# Editing a minibinder against a surfactin synthase carrier domain

The target is the carrier domain of surfactin synthase subunit 1 from Bacillus subtilis.

Target sequence: APRNGTEQKVADIWAQVLQAEQVGAYDHFFDIGGHSLAGMKMLALVHQELGVELSLKDLFQSPTVEGLAQVIASAE

Starting binder: HKTLEEPFKEFLENFIEDIEELRREVKEAEDPVEAYEEFLEFLSIAERLFKKEADESEYAREGLKMARREKRVQEKRYERAKKERANQ

In silico complex, binder last:
């Protein structure tokens, strides 16, 4: 069965904004090259592609793919 | 409840550095009109995101003010760049 679809979408968005080949579910956004520009682009893409408008607070409190995916799921 | 002052402070510092880099990139761009469009899009995203937190963080409020001011400056430069392309 497919893994959590939301986690895969978040990981794909992170890979795109960070120009990384792969992003793991427990990678911490700011530890793997994330910075303000990338973070803001990432949140905008999540809004655009997943329909959930996250805040900077959400990112700071849940900075992993798995953590942010849980926040997204709770908002739906 | 927990304060998020330190993460917002660090984020604002990174934001300032990103703006400085984007200013340089626009000056060096082969297609200035496209570069301004990308810069303005980033500033609009930044404005929206800082605004959501401006009531809770002094650093987010400062980021909001910076994004708005920079957007006004870069909008004027964008319009000049479009006029110059049209005259070519």

All structures and binding effects described here are computed predictions, not measurements.

## N14Y and I45K

After N14Y and I45K, the binder is predicted to bind far more loosely. In its first helix, Y14 only grazes target S36, as N14 does. In its second, I45 rests against target M40 and A44, whereas K45 keeps only A44. Trading hydrophobic packing for a charge may be costly, though the edits are not separated. The starting design remains the baseline.

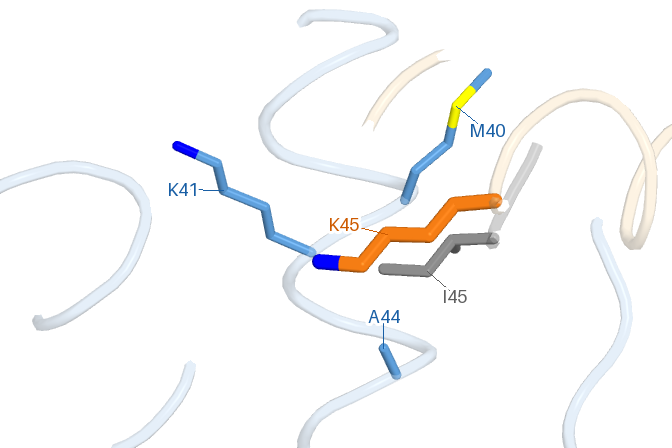
I45K near target M40, K41 and A44, with the old side chain gray, the new one orange and target residues blue. Dashes in these pictures mark polar contacts in a single prediction; the description keeps to bonds found in a majority of the models.

## F11W and D18M

With F11W and D18M, the complex is predicted to form far less readily. In the baseline, binder F11 nestles among target F30, S36, M40, L56 and F60, while D18 hydrogen-bonds to the backbone of target L37. The mutant cannot be placed reliably on the target. Tryptophan may be too bulky, and methionine cannot replace aspartate's hydrogen bonding.

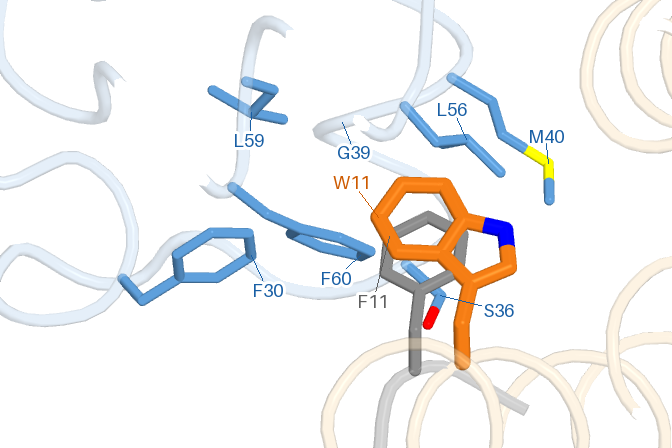
F11W among target F30, S36, G39, M40, L56, L59 and F60.

## F15Y and F50L

In the predictions, F15Y with F50L appears neutral. Binder Y15 retains the backbone hydrogen bond to target S36 and the packing against M40, and L50 still meets target M40 and L56. Binder N14 gains hydrogen bonds to S36 while F11 loses target F30, perhaps an even trade. Neither edit is kept.

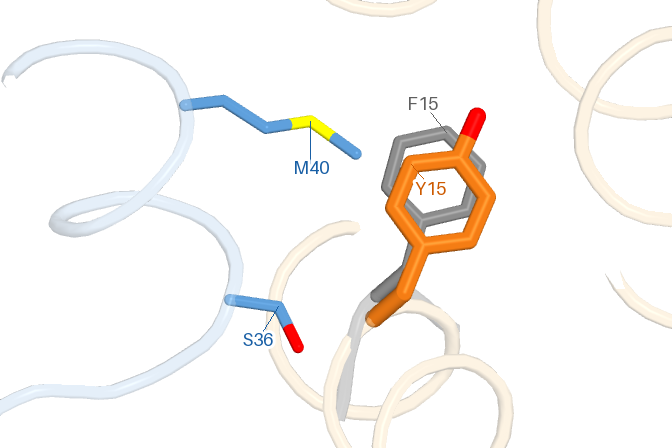
F15Y beside target S36 and M40.

## P7S and E53R

After P7S and E53R, the binder is expected to bind much more loosely. Baseline P7 leans on target F60, and binder E53 hydrogen-bonds to target S55. The mutant yields no dependable model of the complex. Arginine reverses the charge near target K57, so repulsion is a plausible cause.

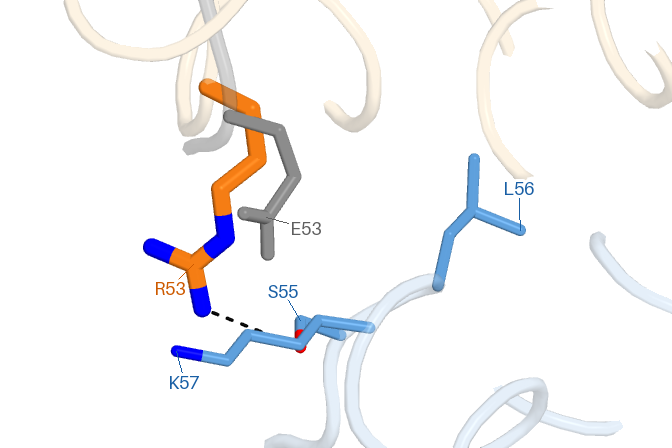
E53R near target S55, L56 and K57.

## N14S and F50Y

If the binder takes N14S and F50Y, the complex is expected to form more readily. Where N14 merely brushes target S36, the shorter S14 hydrogen-bonds to its backbone. Binder Y50 preserves the packing on target M40 and L56, although F11 loses its backbone hydrogen bond to S36. The serine's bond may help, but credit belongs to the pair. This mutant becomes the baseline.

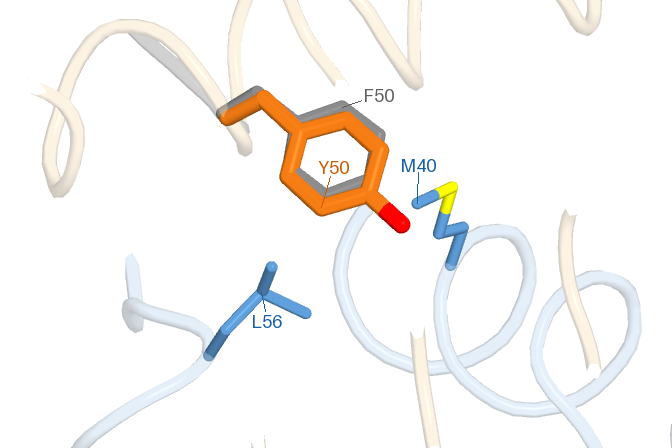
F50Y beside target M40 and L56.

## A46I and E56W

By prediction, A46I with E56W severely compromises binding. In the baseline's second helix, A46 touches target M40 and E56 forms a salt bridge with target K57. No trustworthy arrangement emerges for the mutant, so contacts cannot identify the cause. Branched isoleucine may fit awkwardly, or tryptophan may suit the charged site poorly.

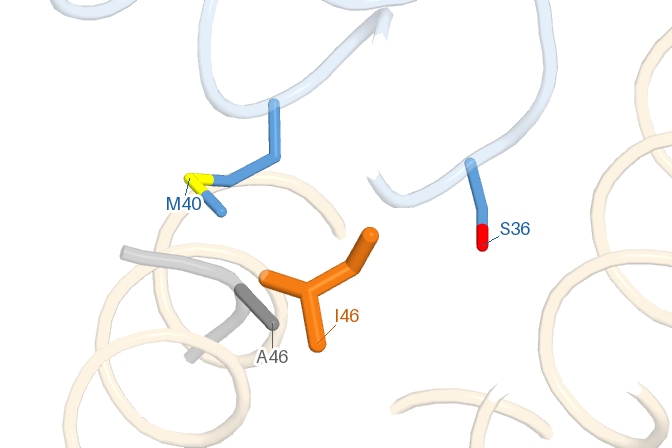
A46I near target S36 and M40.

## F42Y and R48L

After F42Y and R48L, the binder is predicted to bind more loosely. Binder Y42 covers target L37 and M40 just as phenylalanine does. Binder R48 only skims target A44 and E53, and L48 has no lasting contact. These small differences do not clearly explain the decline, and the baseline stands.

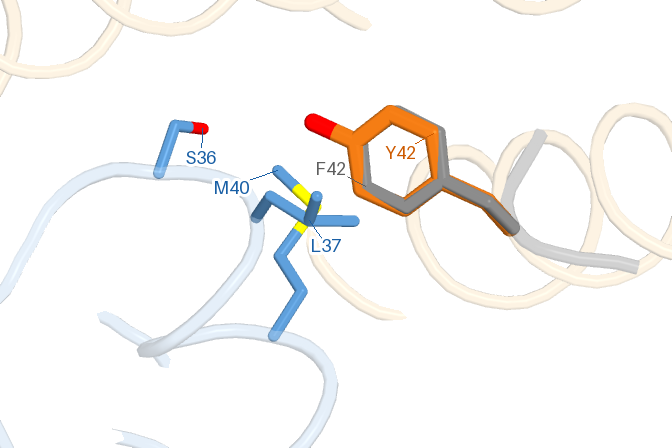
F42Y near target S36, L37 and M40.

## F42R and E56M

With F42R and E56M, the modelled complex forms about as readily. Binder R42 keeps target L37 but loses M40, and M56 gives up the salt bridge to target K57. Meanwhile, binder F15 and L22 pick up L37, and D18 packs against target H35, which may compensate. The edits are not carried forward.

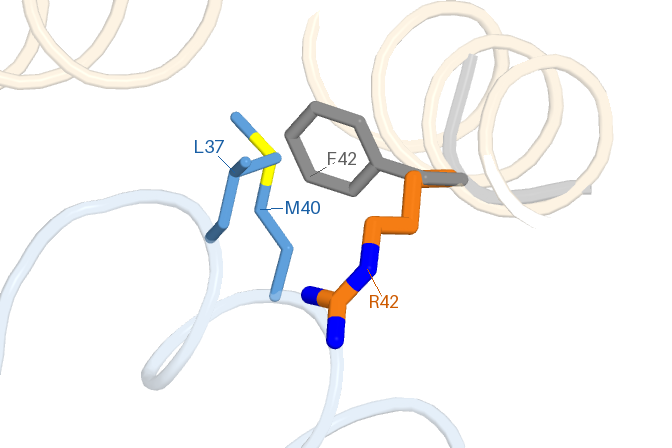
F42R beside target L37 and M40.

## F11L and D18Q

The predictions suggest that F11L with D18Q greatly compromises binding. Binder L11 keeps most of phenylalanine's neighbors but misses target F30. Baseline D18 hydrogen-bonds to target H35, S36 and the L37 backbone, whereas Q18 only rests against L37. Binder S14 also loses its bond to S36, and F15 its contact with M40. Aspartate's short, charged side chain may anchor this region in a way glutamine cannot.

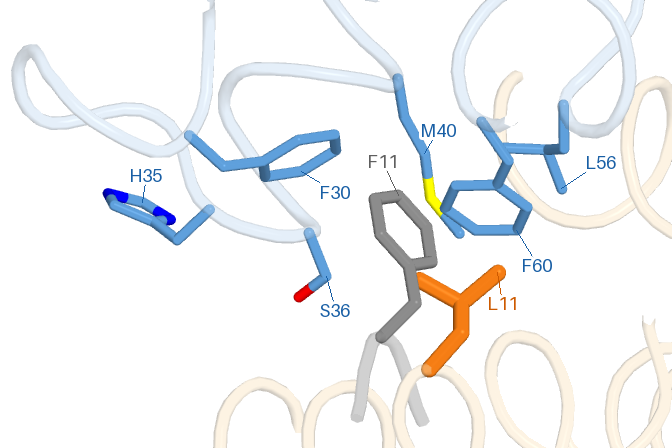
F11L among target F30, H35, S36, M40, L56 and F60.

## L4W and P7I

After L4W and P7I, the binder is expected to bind about as before. Near the start of its first helix, W4 keeps leucine's contacts with target K57 and Q61 and adds F60, which I7 touches as proline does. Extra hydrophobic bulk here seems tolerated but unrewarded, so the baseline is unchanged.

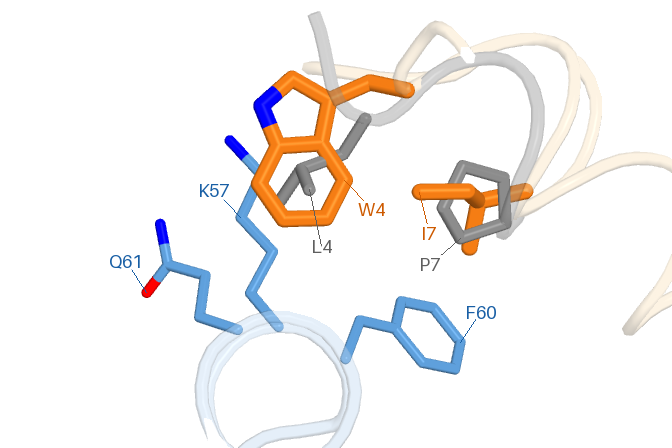
L4W and P7I near target K57, F60 and Q61.

## F11N and Y50E

If the binder undergoes F11N and Y50E, the complex is predicted to form about as readily. Binder N11 sheds the ring's packing except against target F60, but hydrogen-bonds to S36. Binder E50 keeps target M40 and loses L56. New contacts may offset this: binder F8 with target K57, L22 with L37, and E53 with the L56 backbone. Though not kept, this mutant suggests that position 11 need not be aromatic.

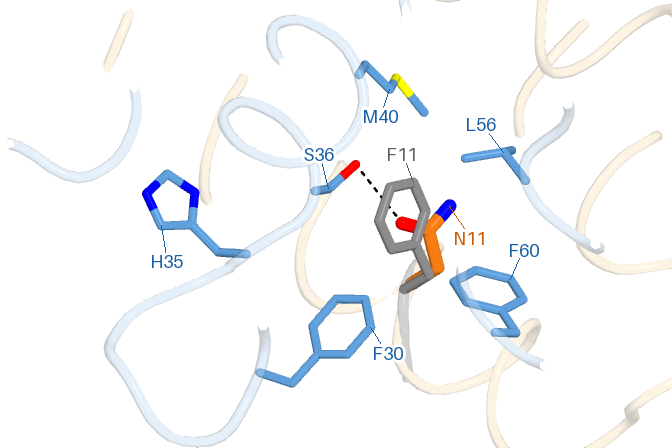
F11N among target F30, H35, S36, M40, L56 and F60.

## L4H and F15L

In the modelling, L4H with F15L appears to compromise binding heavily. Binder L4 lies against target K57 and Q61, but the more polar H4 makes no persistent contact. Binder F15 packs against target M40, while the smaller L15 scarcely reaches M40 or S36. Thinner packing at either site could explain the loss.

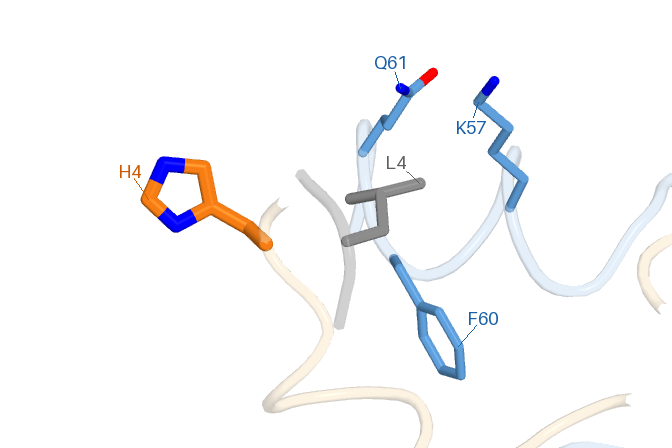
L4H near target K57, F60 and Q61.

## P7S and K9R

After P7S and K9R, the binder is predicted to bind tighter. Binder S7 still touches target F60, and neither lysine nor arginine at position 9 holds a target contact. Binder L4 shifts from target Q61 to F60, and D18 adds a hydrogen bond to the S36 backbone. Removing proline may let the first helix settle differently, though K9R could contribute. This mutant becomes the baseline, and it points to E53R as the likelier problem in the earlier pairing with P7S.

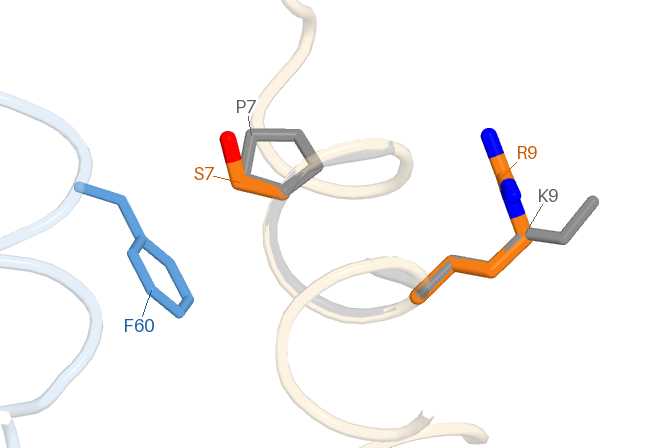
P7S and K9R with target F60.

## F15Y and A46W

With F15Y and A46W, the complex is expected to form about as readily. Binder W46 extends beyond alanine's contact with target M40, reaching L37 and hydrogen-bonding to S36. However, Y15 only grazes S36, and binder positions 11, 15 and 50 all lose their packing on M40. Tryptophan seems to fit by taking over from its neighbors. Neither edit is retained.

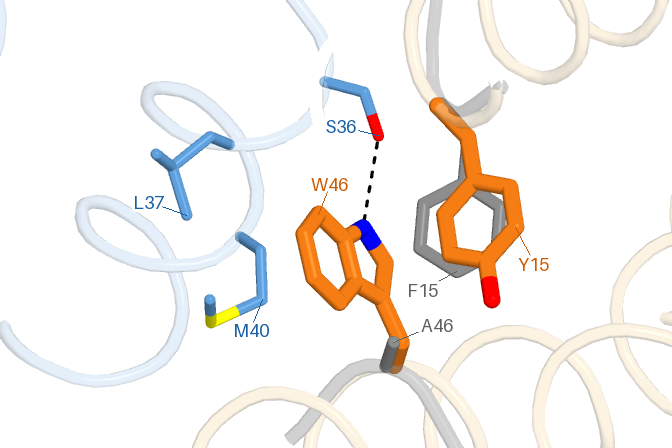
A46W and F15Y around target S36, L37 and M40.

## E53L and A86G

By prediction, E53L with A86G appears neutral. Binder L53 exchanges the hydrogen bond to target S55 for packing against L56 and K57, while binder F8 loses L56. Position 86, in the third helix, makes no steady target contact before or after. Nonpolar contact can apparently substitute for the hydrogen bond, but the baseline stays.

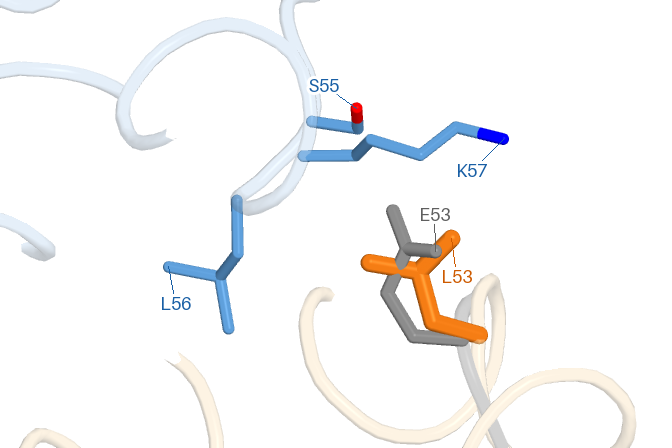
E53L beside target S55, L56 and K57.

## S44R and E84R

After S44R and E84R, the binder is predicted to bind about as before. Neither position, in the binder's second and third helices respectively, engages the target with its old or new side chain. Added positive charge away from the interface seems to matter little, and the edits are dropped.

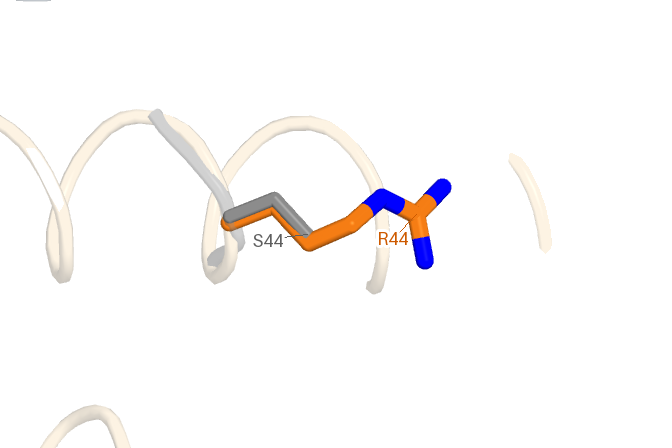
S44R, with no target residue close enough to be drawn.

## The final design

The best design carries P7S, K9R, N14S and F50Y. It is predicted to bind better than the starting binder, with a confidently modelled interface.

Final binder: HKTLEESFREFLESFIEDIEELRREVKEAEDPVEAYEEFLEFLSIAERLYKKEADESEYAREGLKMARREKRVQEKRYERAKKERANQ

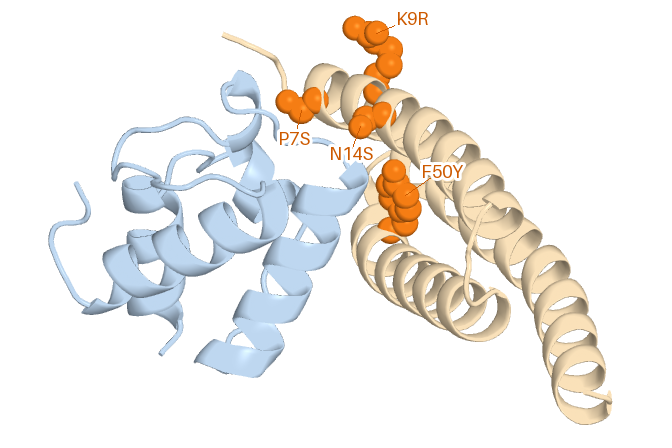
The whole final complex, with the target pale blue, the binder pale orange and side chains that differ from the start as orange spheres.

## What this target wants

The predictions favor hydrophobic cover over target L37, M40, L56 and F60, supplied by binder L4, F8, F11 and F15 in the first helix and F42, I45, A46, L49 and Y50 in the second. Position 15 does well with an aromatic ring and position 4 with a sizeable hydrophobic residue. Polar replacements at 11, 42 and 50 can be tolerated when new contacts appear elsewhere.

Around target H35, S36 and L37, the predictions favor short hydrogen-bonding side chains, namely binder S14 and D18. Both mutants that replace D18 fare much worse, though each also changes F11. Serine at binder position 7, alongside R9, is also favored. Near target S55 and K57, acidic or nonpolar side chains are acceptable at binder position 53, and the salt bridge from binder E56 appears dispensable.

The predictions discourage positive charge at binder positions 45 and 53, thinning the packing at 4 and 15 together, and the pairs A46I with E56W and F42Y with R48L. Because every edit comes paired, conclusions about single positions remain inferences.